The target is 7-carboxy-7-deazaguanine synthase from Desulfallaceae.

Target sequence: MSNIPVNEIFGPTIQGEGMYCGYRTMFIRVAGCDYRCSWCDTKYAWSINQARQVLSEEEILDQLKERAKGITHRVTITGGNPCAHDLSRLISLLKMEKYLIHIETQGSIIPSWLHDVHHVCISPKPPSSGNITNYSSFNEFMNSEVSKELKVVVGTEEDYLYAKKVHQMYKLQPLTLQACTIGDPLPVLNWLISKVSSDPDFSDSVKVMPQVHVLIGIK

Starting minibinder: HPRPTLPELLARAERRARRYREVAANGNGPAAERELRRLAWQMYGVMRQMPPAARREWVEEQRRR

A model of the two together, with the target as the first chain:
Amino acid sequence: MSNIPVNEIFGPTIQGEGMYCGYRTMFIRVAGCDYRCSWCDTKYAWSINQARQVLSEEEILDQLKERAKGITHRVTITGGNPCAHDLSRLISLLKMEKYLIHIETQGSIIPSWLHDVHHVCISPKPPSSGNITNYSSFNEFMNSEVSKELKVVVGTEEDYLYAKKVHQMYKLQPLTLQACTIGDPLPVLNWLISKVSSDPDFSDSVKVMPQVHVLIGIK
Amino acid sequence: HPRPTLPELLARAERRARRYREVAANGNGPAAERELRRLAWQMYGVMRQMPPAARREWVEEQRRR
């Protein structure tokens, strides 16, 4: 019986990002991005601090089912980094309950259970926390038939050049460039729109999106 | 058309945010996805007409809700 650090179980609500934007889902936010963590996101304040719960797989499932009330059969596991935990038993229990399982992760760790889920949104980071050692397991996963997509948050020219490298490496995967918001939501978004609009190195399938949660005020 | 005033722009932004929340609470599937994306870009269009200080205040105010 595992003890999984959980910041929050919430929903039903609507996924606001990615190719499943607009779809109803439950959310499980696990805590902990301790392995080579990125420092850039205020959501990392949810990490291993005292506000989270430590739950067994059965307790997670019970809380999930209580909130879902049999209406919603999609669950999105996010965090931190869900892939930093052994969730194999939780995935098995969720599948027995007929949930469609979506994962949001940075891609630094590719556990074997990631091949058993239904969709993965990978948000690779250029900093050291997003280790780019070109493991065979990461490339094996990227070449697998598991449904997946890429999302890169872009705030600087360095981020933009990184997103182009990611696109070139994984041309067949859907890619969304999401404008980073600091205070005023428009300057970075306007800059990103201008850059992508004239850049032949991005295919026509690449999306540019604002950080909609910031504009609308959804948590 | 006369140029919208800031109060008119804020009212348009509030209507888009409210509609977004309604679609998010009640919608499912590809049609809801398309509508949410459309609303996000309509919000961008409204915010382009605001001064920067008003955009920053909008974002901060939405976080309080």
């Amino acid at each position: 019986m595992s003890n999984i650090p959980v910041n929050e179980i919430f929903g039903p609500t609507i996924q606001g990002e990615g190719m499943y934007c607009g779809y109803r889902t439950m959310f499980i936010r696990v805590a902990g991005c301790d392995y080579r963590c990125s420092w850039c996101d205020t959501k990392y304040a949810w990490s291993i601090n005292q506000a989270r719960q430590v739950l067994s797989e059965e307790e997670i499932l019970d809380q999930l089912k209580e909130r879902a009330k049999g209406i919603t059969h999609r669950v999105t596991i996010t965090g931190g980094n869900p892939c930093a935990h052994d969730l194999s038993r939780l995935i098995s229990l969720l599948k027995m309950e007929k949930y469609l399982i979506h994962i949001e992760t940075q891609g630094s760790i590719i556990p074997s259970w990631l091949h058993d889920v239904h969709h993965v949104c990978i948000s690779p980071k250029p900093p050291s926390s997003g280790n780019i050692t070109n493991y065979s397991s990461f490339n094996e996963f990227m070449n697998s038939e598991v449904s997946k997509e890429l999302k890169v948050v872009v705030g600087t020219e360095e981020d933009y050049l990184y997103a182009k490298k990611v696109h070139q490496m994984y041309k067949l995967q859907p890619l969304t460039l999401q404008a980073c918001t600091i205070g005023d939501p428009l300057p970075v978004l306007n800059w990103l729109i201008s850059k992508v609009s004239s850049d032949p190195d991005f295919s026509d399938s690449v999306k540019v999106m604002p950080q909609v949660h910031v504009l609308i005020g959804i948590k | 058309h006369p140029r919208p005033t800031l109060p008119e722009l804020l009212a348009r932004a509030e209507r888009r945010a409210r509609r977004y929340r309604e679609v998010a609470a009640n919608g499912n599937g590809p049609a809801a996805e398309r509508e949410l994306r459309r609303l996000a870009w309509q919000m961008y269009g409204v915010m382009r007409q605001m001064p920067p200080a008003a955009r920053r205040e909008w974002v901060e105010e939405q976080r309080r809700r």

All structures and binding changes described here come from a model's predictions for each variant, not from measurements.

## Mutant 1: Y20->W + Y44->G

If Y20->W + Y44->G were made, binding to the target would probably be compromised. In the reference, initially the starting design, Y20 on the binder's first helix rests against the target's V212, I216 and I218. Y44, on the second helix, covers the target's L186, L189 and I193 and hydrogen-bonds to N190.

The model cannot place the mutant reliably, so its contacts are unknown. Glycine removes both the ring and the hydroxyl and tends to destabilize a helix, while tryptophan may crowd position 20. Either could be responsible.

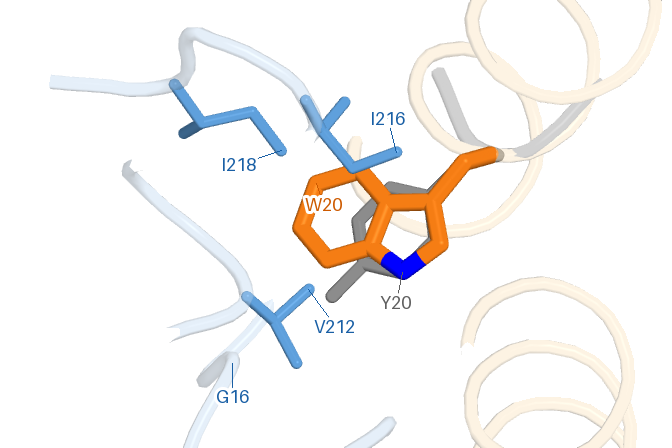
Y20->W is overlaid on the reference pose near target V212, I216 and I218, with the old side chain gray, the new one orange and target residues blue. Each close-up shows one of several predicted models, with close polar atoms joined by dashes; the text counts only contacts that most of the models share.

## Mutant 2: V23->M

With V23->M, the predicted association with the target deteriorates. V23 lies on the binder's first helix and has no consistent contact with the target, and the mutant has no dependable docking position. The contacts do not explain the loss. The reference stays unchanged.

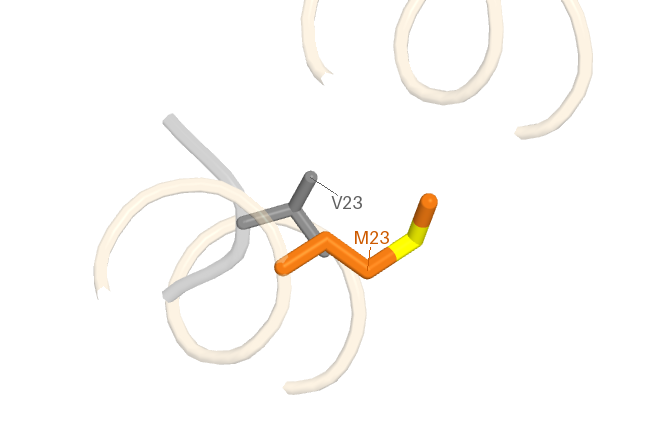
V23->M is overlaid on the reference pose, with no target residue near enough to draw.

## Mutant 3: V23->E + G29->R

V23->E + G29->R: a worse binder by prediction. Position 23 has no steady partner, and G29, in the loop between the binder's first two helices, only grazes the target's Y23. The mutant's placement is uncertain. Arginine may restrict a turn that needs glycine's flexibility, but position 23 has already proved sensitive alone, so the cause remains open.

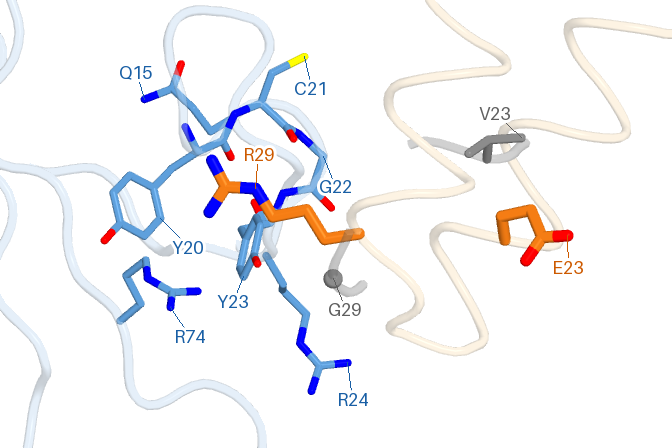
V23->E + G29->R is overlaid on the reference pose near target G22, Y23, R24 and R74.

## Mutant 4: Y44->Q

The mutation here is Y44->Q, and predicted binding worsens. No reliable bound arrangement emerges. Glutamine could in principle still hydrogen-bond to the target's N190, but it lacks the broad ring that covers L186, L189 and I193. Since this mutation stands alone, it suggests that a polar group is not enough and that the site needs tyrosine's hydrophobic surface.

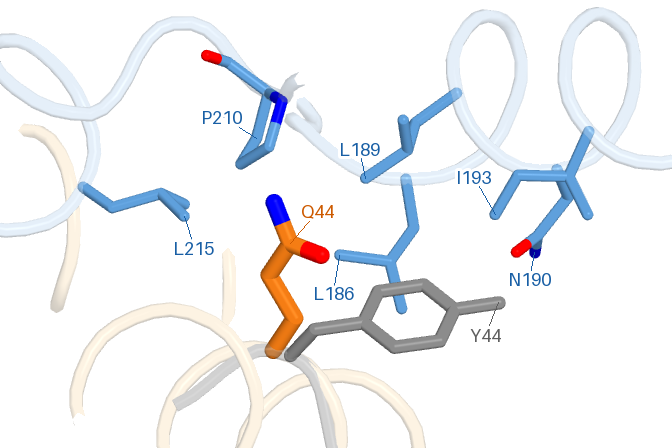
Y44->Q is overlaid on the reference pose beside target L186, L189, N190 and I193.

## Mutant 5: A40->E

Our model suggests that A40->E hinders recognition of the target. A40, on the binder's second helix, sits against the target's V212, with M209 and P210 close by. The mutant does not dock convincingly. Glutamate would probably bury a charge among these nonpolar side chains, giving up its surrounding water without gaining a partner.

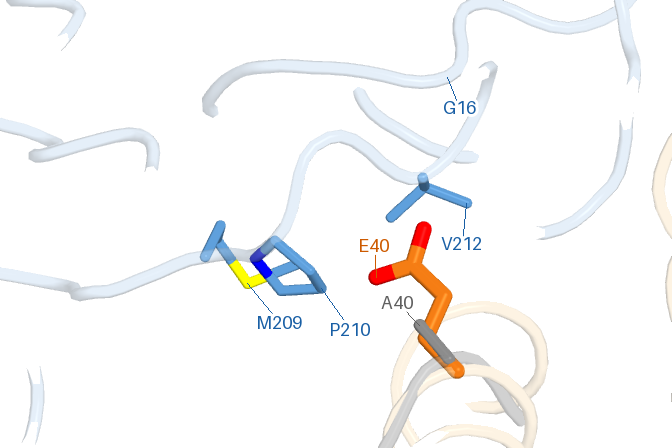
A40->E is overlaid on the reference pose beside target M209, P210 and V212.

## Mutant 6: E33->I + M43->Y

If E33->I + M43->Y were introduced, binding would be expected to suffer. Both positions are on the binder's second helix, where E33 touches the target's C21 and M43 lies against L215 and I216. The model finds no trustworthy placement for the mutant. A branched isoleucine or a rigid tyrosine ring may fit less easily than the flexible chain it replaces, but the two effects cannot be separated.

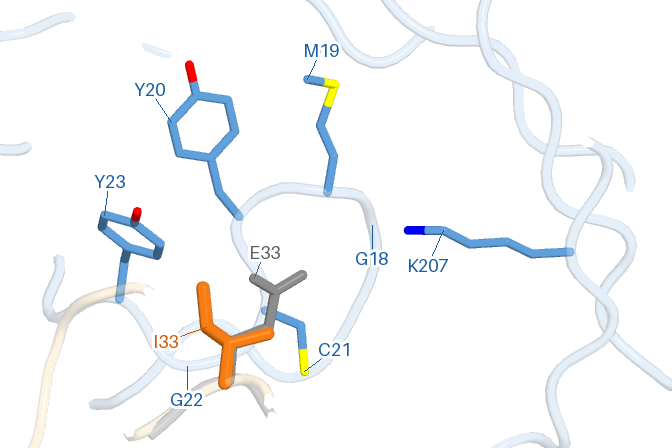
E33->I is overlaid on the reference pose near target C21, G22, Y23 and K207.

## Mutant 7: R21->F + Y44->E

With R21->F + Y44->E, the modelled association weakens. R21, on the binder's first helix, only brushes the target's I216, and the mutant's contacts cannot be read with confidence. Glutamate at 44 would put a charge on the hydrophobic patch around the target's L186 and L189. That fits the results with glycine and glutamine, which also remove the ring, although F21 may contribute.

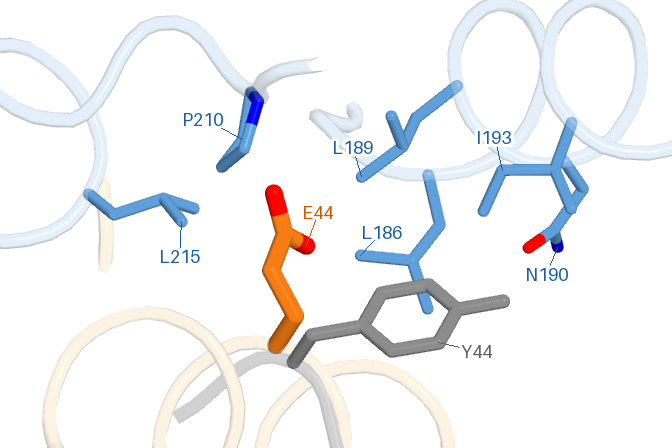
Y44->E is overlaid on the reference pose beside target L186, L189, N190 and I193.

## Mutant 8: Q62->M

Q62->M: a better binder by prediction. Q62, on the binder's third helix, touches only the target's G217. Methionine keeps that contact and adds I216, plausibly because a nonpolar chain of similar length suits an isoleucine neighbour better than an amide does. Farther away, the binder's G29 gains a backbone-to-backbone hydrogen bond with the target's G22. This mutant becomes the reference.

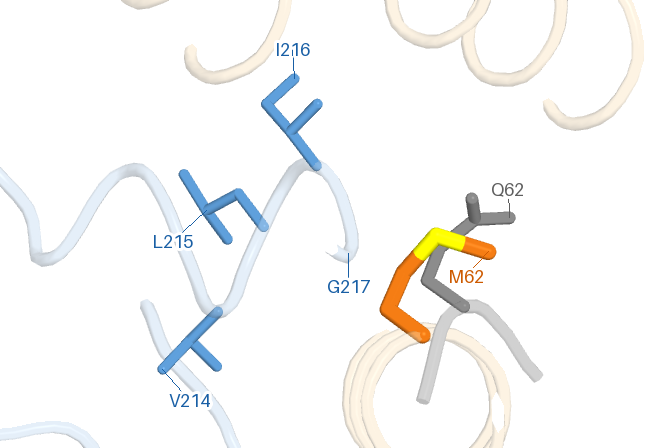
Q62->M is shown with target V214, L215, I216 and G217.

## Mutant 9: A24->L + E33->A

The mutations here are A24->L + E33->A, and predicted binding improves. On the binder's first helix, A24 touches the target's I14, whereas leucine spans both I14 and I218 and probably fills space between them. At position 33, alanine retains the contact with the target's C21, so that contact does not need glutamate's length or charge.

The added hydrophobic contact is an appealing explanation, but neither mutation is tested alone. Both join M62 in the reference.

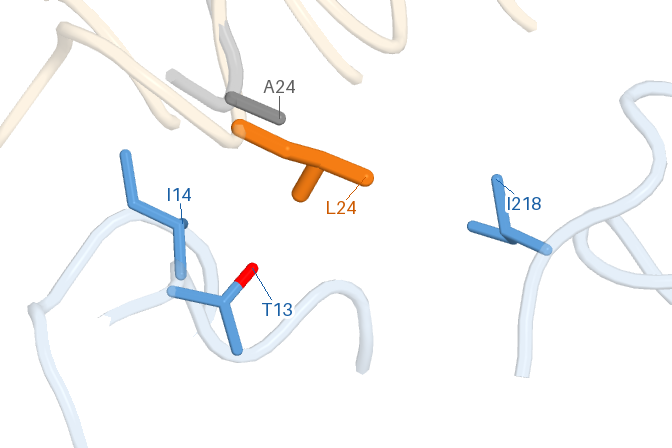
A24->L is shown with target T13, I14 and I218.

## Mutant 10: A40->V + R48->E

Our model suggests that A40->V + R48->E enhances recognition of the target. Valine keeps alanine's contact with the target's V212 and also reaches M209 and P210. Set beside the glutamate result, this suggests that position 40 has room for modest extra bulk if it is nonpolar.

Farther along the second helix, position 48 touches the target's L186 with either charge. The binder's M62 adds contacts with the target's V214 and L215, and Y44 gains close contact with N190. The credit cannot be divided between the mutations, and both enter the reference.

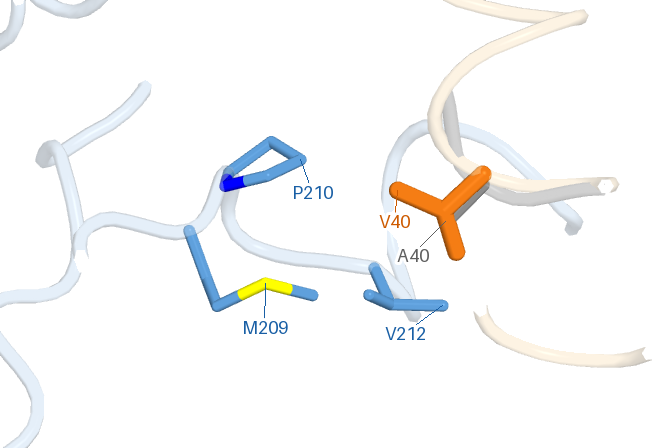
A40->V is shown with target M209, P210 and V212.

## Mutant 11: A13->L + G29->E

If A13->L + G29->E were made, binding would probably be severely compromised. Position 13, on the binder's first helix, has no lasting target contact as either residue. E29 meets the target's Y23 and forms a salt bridge with R74, but glycine's backbone hydrogen bond to G22 disappears.

The binder's A33 and L36 pick up contacts, while its A17 loses the target's I216 and its Y20 loses both V212 and I216. The binder seems to shift, exchanging first-helix hydrophobic contacts for a salt bridge that does not compensate. Either mutation could drive this, and neither is kept.

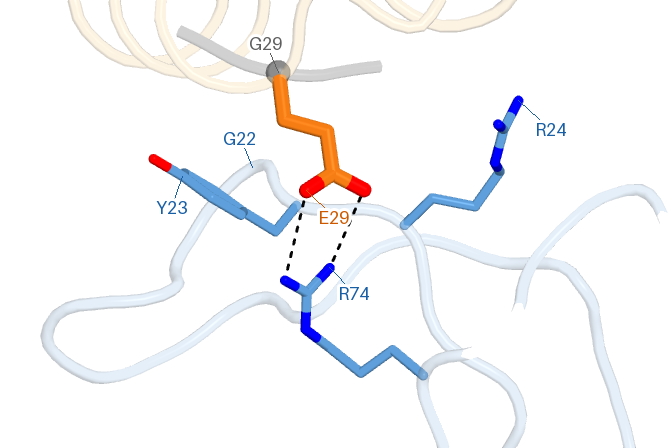
G29->E is shown with target G22, Y23, R24 and R74.

## Mutant 12: P30->E + M43->N

With P30->E + M43->N, the predicted association deteriorates sharply. P30, at the start of the binder's second helix, lies against the target's Y23, which glutamate hardly reaches. N43 replaces methionine's nonpolar contact with the target's L215 by a hydrogen bond to its backbone, and touches I216.

The binder's M47 moves from the target's L186 to L215, V59 loses T181, and M62 loses L215. Both mutations give up hydrophobic surface, so either may account for the decline.

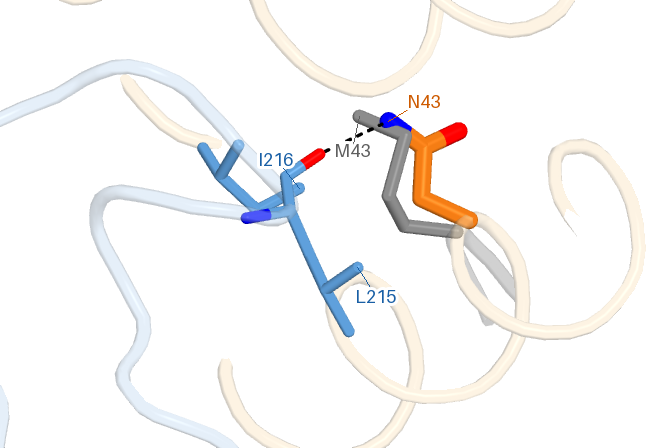
M43->N is shown with target L215 and I216.

## Mutant 13: L36->F + M43->N

L36->F + M43->N: a much worse binder by prediction. On the second helix, L36 touches only the target's C21, while phenylalanine also reaches I14, G22, V212 and I216. N43 again bonds to the backbone of the target's L215.

The binder's L24 gains contacts with the target's T13 and R24, but its Y20 loses V212, and its R21 loses both I218 and a hydrogen bond to the I216 backbone. The ring may displace the first helix, though with N43 present its own effect is unknown.

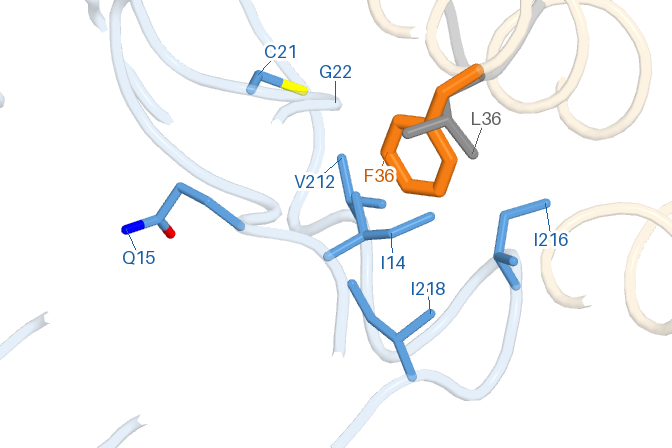
L36->F is shown with target I14, C21, G22, V212 and I216.

## Mutant 14: R21->Q + A32->Q

The mutations here are R21->Q + A32->Q, and predicted binding worsens greatly. In the current reference, the binder's R21 hydrogen-bonds to the backbone of the target's I216 and lies along I218. The shorter glutamine only skims G217 and I218.

On the second helix, position 32 touches the target's G22 before and after, while L36 loses C21 and M43 gains I216. Losing arginine's reach is a plausible cause, but Q32 cannot be excluded.

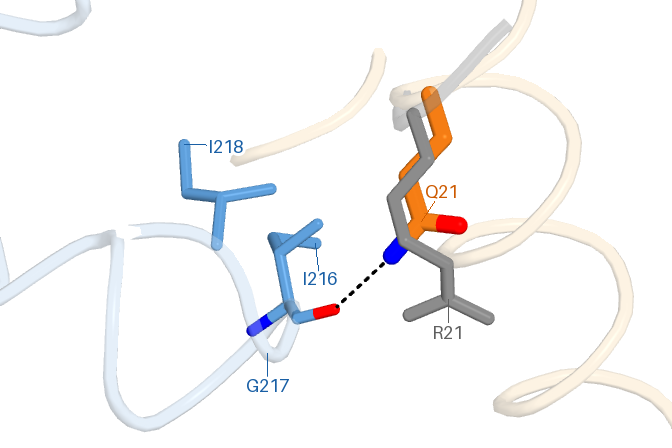
R21->Q is shown with target I216, G217 and I218.

## Mutant 15: M43->N

Our model suggests that M43->N alone strongly hinders recognition of the target. Asparagine again trades the nonpolar contact with the target's L215 for a backbone hydrogen bond and a contact with I216. The binder's M47 gains L215, and its W58 switches its hydrogen bond from the L215 backbone to that of V214. Its R21 loses the bond to I216, and its M62 loses V214.

A short polar residue here seems to disturb contacts on all three helices. This mutation could by itself explain the losses in mutants 12 and 13, so those say little about E30 or F36.

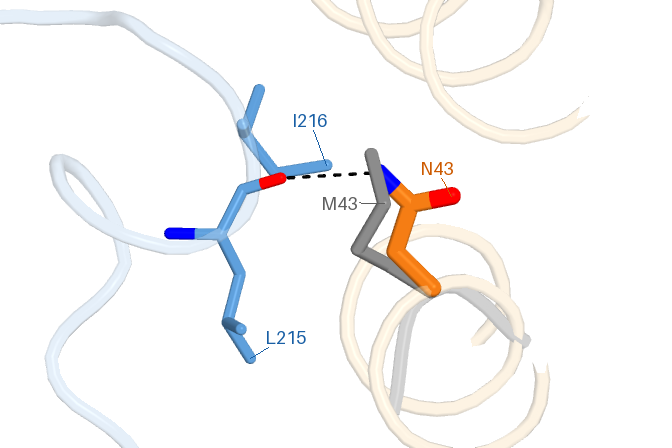
M43->N is shown on its own with target L215 and I216.

## The resulting design

The best design is mutant 10, carrying A24->L + E33->A + A40->V + R48->E + Q62->M. It is predicted to bind far better than the starting design, with a confidently modelled interface.

Final sequence: HPRPTLPELLARAERRARRYREVLANGNGPAAARELRRLVWQMYGVMEQMPPAARREWVEEMRRR

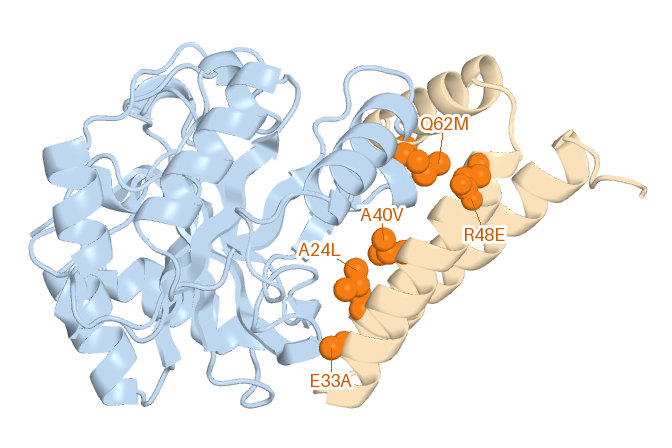
The final complex has the target in pale blue and the binder in pale orange, with side chains that differ from the start as orange spheres.

## What the target wants

The predictions favor hydrophobic coverage of the target's M209 to I218 stretch and of the helix bearing L186, L189 and I193. The clearest evidence comes from single mutations in the binder: tyrosine is preferred at 44, where it also bonds to the target's N190, and methionine at 43 and 62. A small nonpolar residue suits 40. Valine there and leucine at 24 both broaden contact, though each arrives with a second mutation.

Less firmly, the predictions favor keeping the binder's Y20 and P30, along with R21 and G29 for their hydrogen bonds to the target backbone. The binder's W41 against the target's I193, M209 and P210, its W58 bond to the L215 backbone, and its R55 salt bridge with D184 also support the modelled interface, but are never varied.

The predictions disfavor charge at binder position 40, loss of the ring at 44 and a short polar residue at 43. They also caution against replacing V23, despite its lack of contacts. A new hydrogen bond or salt bridge is not enough to expect tighter binding when it comes at the expense of existing hydrophobic contacts.